# Side-chain substitutions at the interface of a minibinder and a Brassicaceae protein

The target was a xylanase inhibitor C-terminal domain-containing protein from Brassicaceae.

Target sequence: MASLSPSSHGLKILGYEIGRVMIEGVLICSTNGTANPVSNATVFLTCGGSTISLAEAVTDLYGAFTIVLNIIQTLLFDPSFCGIGTNLPNGGCGVEFPDDVVYAPLSLVGIGRTNNIFTAFYRAGPFS

Starting minibinder sequence: MKFKSVEEIQDYYDQKFLEDVEKRGKKKGLPPSLWYDDENAKMKEKYRKAFRKVLKKYLKENQ

Predicted starting complex, target first:
């Protein structure tokens, strides 16, 4: 069970003081069950409906992306109010995503420690 | 036996990570609040790499 701290005290989950956040996801256009990756698309981590992104990444050839937050970005991160948005290239993505803007919430996958820094692992999805 | 969607692949590898965290913690006799350690980061990276390989294969076969 995750217990979130106020932003001035950073993110705290299960009693662990989180110093790094890693967010992973895959951006896929699904048409009639056929999965078409959306490559070379910029995805934005935004919080609270802000138009200013906290962090960004670009999807690879398979539609996959990874965002790693530094310590300062981690202090500003709130999984309840943050999510991944993107502007789809060329004005959309089949029938499923007719608009050129999509959004995904975040789900905690787990925690790990590396070099005495606790990382919280999040998954973005589903996009809608 | 074969994955039907990208979401199914994501679910599979996230679940494998959580299962390994639980299995390792229980083998050490630890309560869930103490299961997260250095090996969890290594396990997560292992499954992240496996996920990417399977995703690549899945998308090539389903283009």

All structures and outcomes described here were computational predictions, and none was checked by experiment.

## The binder's loop and first helix

The first trial, L34F, was predicted to impair binding severely. In the binder's loop, L34 had only grazed target Y16, and the variant could not be placed reliably on the target. So slight an original contact did not explain the loss.

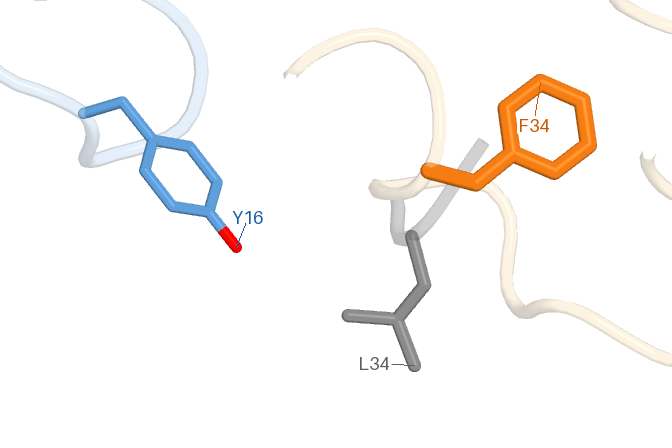
Binder substitution L34F beside target Y16, with the old side chain in gray, the new one in orange and the target in blue. Dashes in these pictures mark polar contacts in a single prediction; the text counts only contacts that most of the models share.

Q10L also scored far below the starting design. Binder Q10, in helix 1, had lain against target R123 and hydrogen-bonded to it, whereas the leucine variant had no dependable binding geometry. A leucine side chain cannot form that bond, which may have mattered.

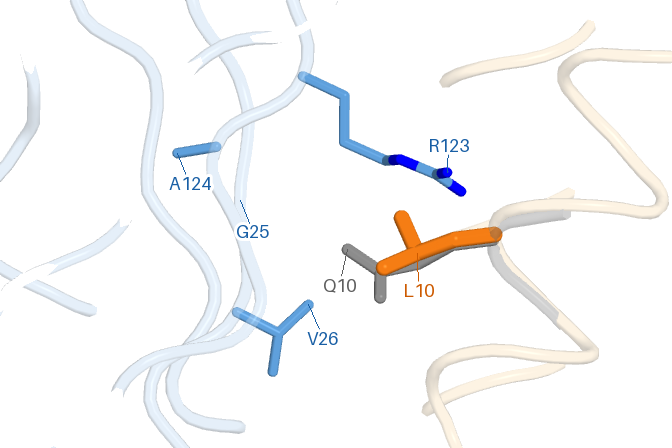
Binder substitution Q10L with target G25, V26, R123 and A124.

At the same position, Q10W was predicted to weaken binding greatly, again leaving the binder's placement uncertain. With both an aliphatic and an aromatic replacement disfavored, the site beside target R123 seemed to suit a polar side chain able to accept a hydrogen bond.

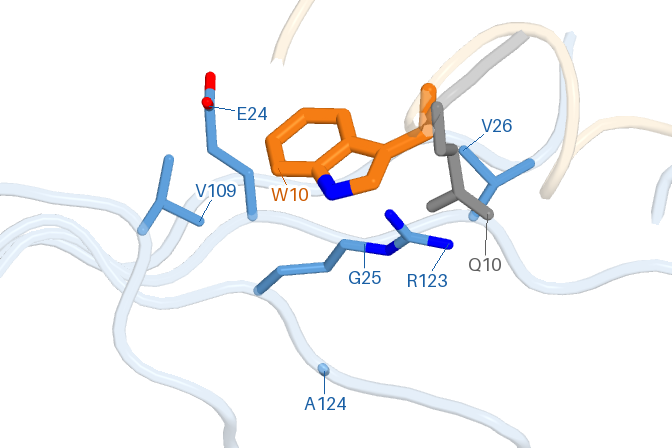
Binder substitution Q10W, laid onto the earlier design's pose, with target E24, V26, V109 and R123.

## The second helix and the adjoining loop

K44Y was predicted to improve binding and was carried forward. In helix 2, binder K44 had formed a salt bridge with target E24 and touched target F121. The tyrosine gave up the salt bridge but rested against target M22 as well as F121, suggesting that an aromatic ring on this nonpolar patch was worth more than the charge pair.

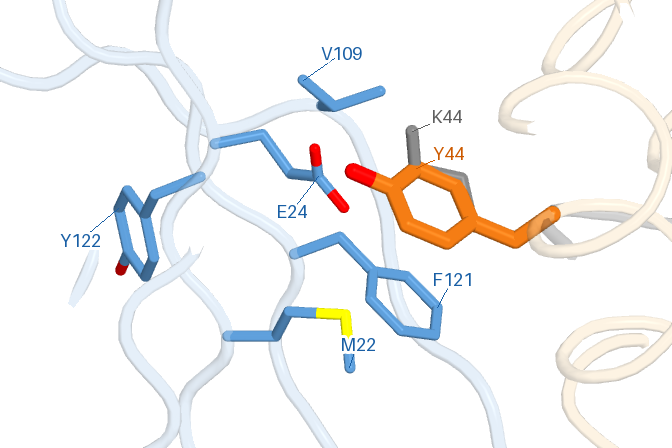
Binder substitution K44Y with target M22, E24 and F121.

With Y36K, predicted affinity was far lower than for the best design so far. The loop's tyrosine had contacted target L14 and I111; the lysine lay against target R113 instead, and binder S33 lost its backbone hydrogen bond to target Y16. Exchanging a hydrophobic anchor for a positive charge near an arginine probably unsettled the loop.

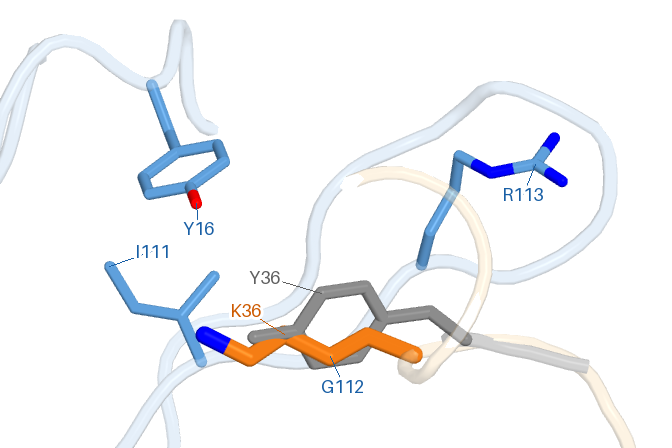
Binder substitution Y36K, with the old binder laid onto the new pose, near target Y16, I111 and R113.

A41S outperformed the best design so far in silico and was kept alongside K44Y. The alanine in helix 2 had only skimmed target G112, R113, T114 and F121. Serine sat against G112 and hydrogen-bonded to its backbone and to T114, so a small hydroxyl group appeared to use polar partners that a methyl group could not. Binder Y36 and D37 also gained backbone hydrogen bonds to target Y16, and Y36 gained contact with target G110.

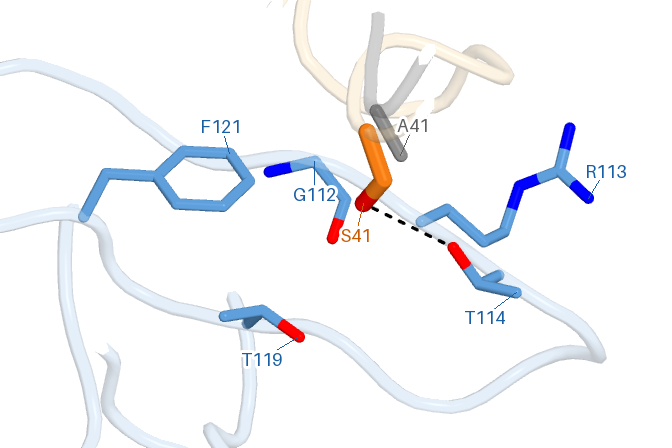
Binder substitution A41S with target G112, R113, T114 and F121.

N40E, one position earlier, was predicted to weaken binding. Binder N40 had lightly touched target I111, G112 and R113, and glutamate kept only a faint contact with I111. Nearby contacts shifted both ways: binder D38 gained a salt bridge with target R113, for example, while binder D37 traded a backbone hydrogen bond to target Y16 for one to R113. The longer, charged side chain found no partner, although no single change clearly explained the result.

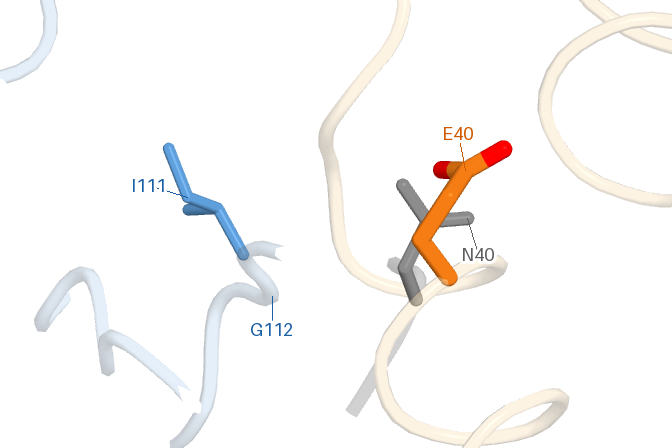
Binder substitution N40E with target I111 and G112.

Farther along helix 2, L55Y scored below the best design so far. Tyrosine preserved the leucine's contacts with target V26 and Y62, reached target I28 and hydrogen-bonded to the Y62 backbone. Despite further gains elsewhere, binder V6 lost target V26, and binder Y36 lost both its contact with target G110 and its backbone bond to target Y16. The larger ring may have displaced other parts of the binder.

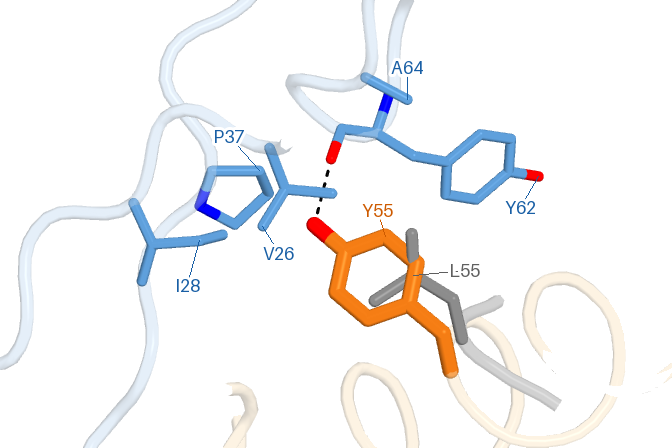
Binder substitution L55Y with target V26, I28 and Y62.

D38E underperformed in silico. At the start of helix 2, binder D38 had shared a backbone-to-backbone hydrogen bond with target R113, which the glutamate scarcely reached. Binder D37 also lost its contacts with target Y16 and its salt bridge with R113. New hydrogen bonds from binder N40 and S41 to the target backbone apparently did not compensate. Since the charge was unchanged, side-chain length was the likelier cause.

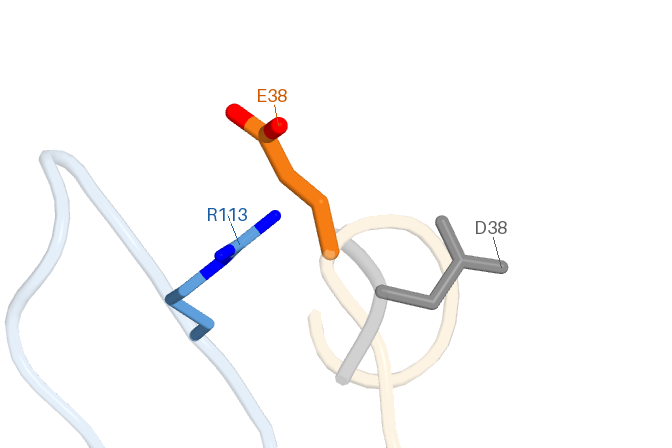
Binder substitution D38E beside target R113.

## Acidic residues facing the target's arginines

D14L was predicted to impair binding greatly. In helix 1, binder D14 had touched target V109 and formed a salt bridge with target R123, and the leucine variant yielded no trustworthy complex. Leucine might have suited the valine, so the missing charge pair was the more plausible explanation.

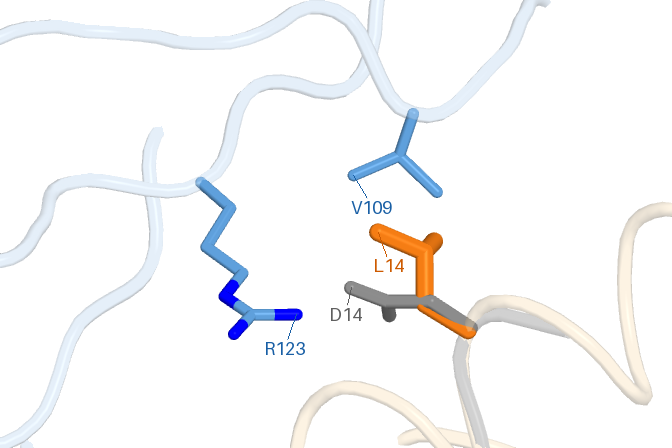
Binder substitution D14L, laid onto the earlier design's pose, with target V109 and R123.

In the loop, D37I scored far below the best design so far. The aspartate had lain against target Y16, made a backbone hydrogen bond to it and formed a salt bridge with target R113. Isoleucine still touched Y16 and added target F118, but its backbone bond went to R113 and the salt bridge disappeared. The extra hydrophobic contact seemed a poor exchange for the charge pair.

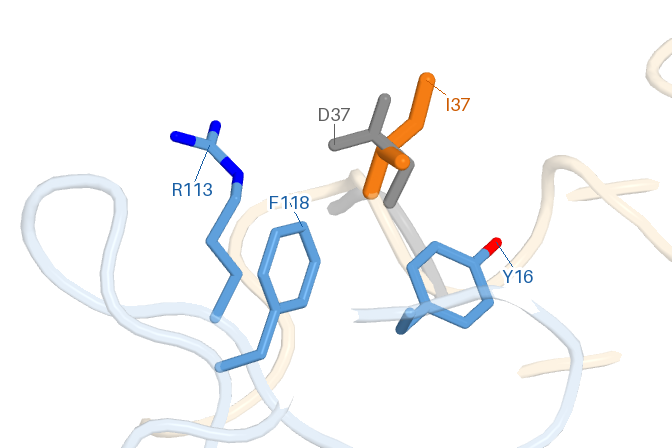
Binder substitution D37I with target Y16, R113 and F118.

## The surface around target V26, I28 and Y62

Predicted affinity was much lower with V6H. Histidine in helix 1 met the same target residues as valine, V26 and I28, but a larger, polar ring probably fitted these aliphatic side chains poorly. Distant contacts also changed: binder Y36 and D37 lost their backbone bonds to target Y16, while binder D37, D38 and S41 gained interactions with target R113.

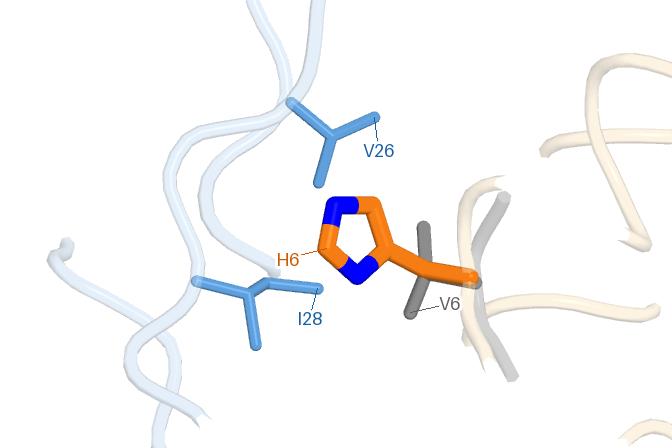
Binder substitution V6H with target V26 and I28.

K56M, in helix 2, was predicted to weaken binding. Both lysine and methionine leaned on target Y62, so the contacts did not account for the difference.

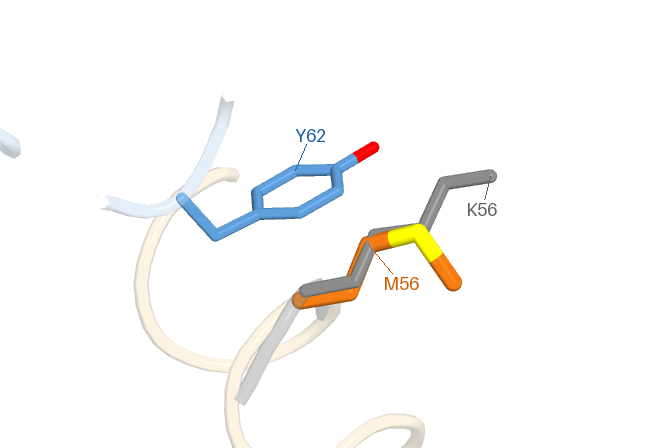
Binder substitution K56M beside target Y62.

## The junction of the loop and second helix

N40S was predicted to strengthen binding, and it joined K44Y and A41S in the best design so far. Where asparagine had made only glancing contacts, serine hydrogen-bonded to the backbone of target I111. Taken with N40E, this suggested that a short hydrogen-bond donor fitted best against the target strand. Among the accompanying shifts, binder W35 gained a backbone bond to target Y16, binder D37 moved its own from Y16 to target R113, and binder F17 left target F121 for V109.

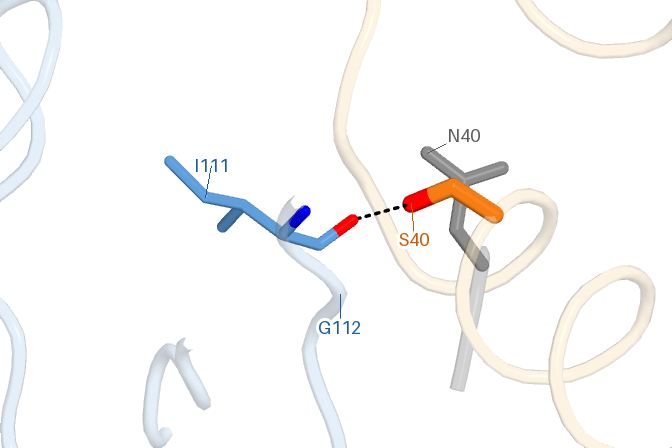
Binder substitution N40S with target I111 and G112.

Y36F scored about level with the best design so far and was not kept. Phenylalanine retained the backbone hydrogen bond to target Y16 and the contacts with target Y16, G110 and I111, although binder R52 lost a salt bridge with target E24. Together with Y36K, this implied that the ring mattered at this loop position and the hydroxyl group was dispensable.

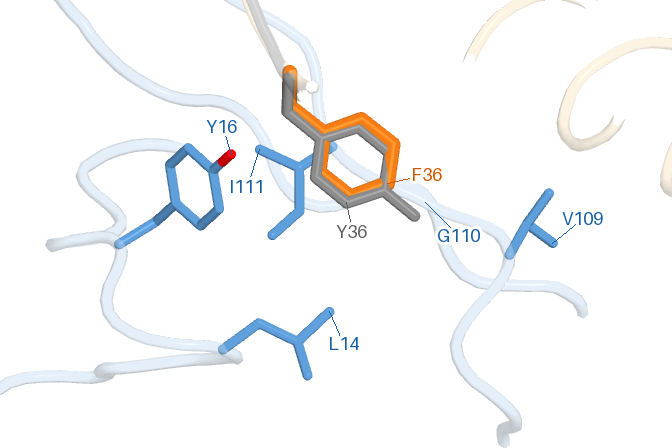
Binder substitution Y36F with target L14, Y16, G110 and I111.

D38G was predicted to impair binding. In the best design so far, binder D38 formed a salt bridge with target R113. Glycine hardly contacted that arginine, and binder W35 lost its backbone bond to target Y16. As glutamate had also been disfavored, the position seemed to need the aspartate's short reach as well as its charge.

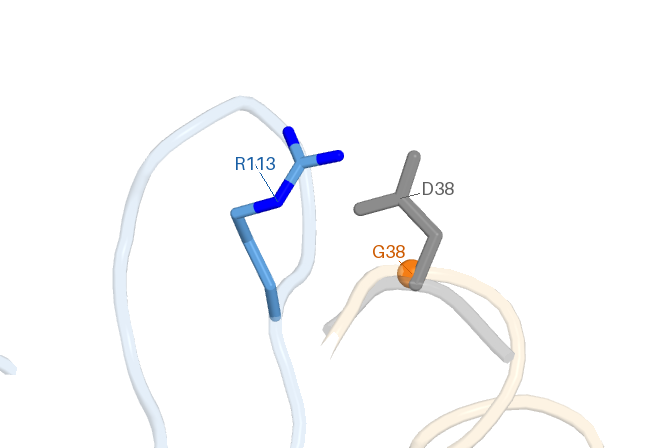
Binder substitution D38G beside target R113.

## The first helix beside target R123

D11W left predicted affinity essentially unchanged and was not adopted. Binder D11 had formed a salt bridge with target R123, whereas tryptophan made no consistent contact with the target. Elsewhere, binder Y44 and R48 gained hydrogen bonds to target E24 and T66, respectively. Either these offset the loss, or this salt bridge mattered less than that of binder D14.

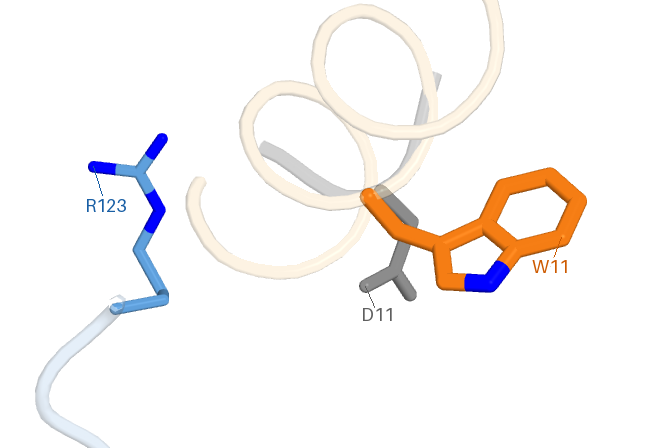
Binder substitution D11W beside target R123.

## The interface as a whole

The best design overall was N40S+A41S+K44Y. It scored far above the starting design, and its interface was predicted with confidence.

Final sequence: MKFKSVEEIQDYYDQKFLEDVEKRGKKKGLPPSLWYDDESSKMYEKYRKAFRKVLKKYLKENQ

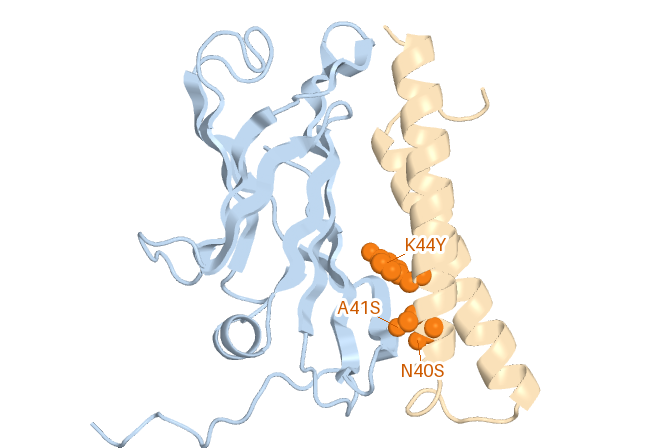
The final complex, with the target in pale blue, the binder in pale orange and the side chains of N40S+A41S+K44Y as orange spheres.

The predictions favored nonpolar side chains of suitable size against the target's hydrophobic surfaces. Binder V6, F51, L55 and L59 covered the region of target V26, I28, P37 and Y62, with binder K56 also beside Y62. An aromatic ring suited binder position 36, next to target Y16 and I111, and tyrosine suited position 44, over target F121.

Among polar contacts, the predictions favored serines at binder positions 40 and 41, which in the final design bonded to the backbone of target I111 and R113. They also favored keeping binder Q10 and D14 against target R123, and binder D37 and D38 against target R113, while position 11 was more tolerant. The substitutions they disfavored were hydrophobic residues at binder positions 10, 14 and 37, lysine at 36, glutamate at 38 or 40, glycine at 38, methionine at 56, and bulkier rings at 6, 34 and 55, even when the new side chain made additional contacts.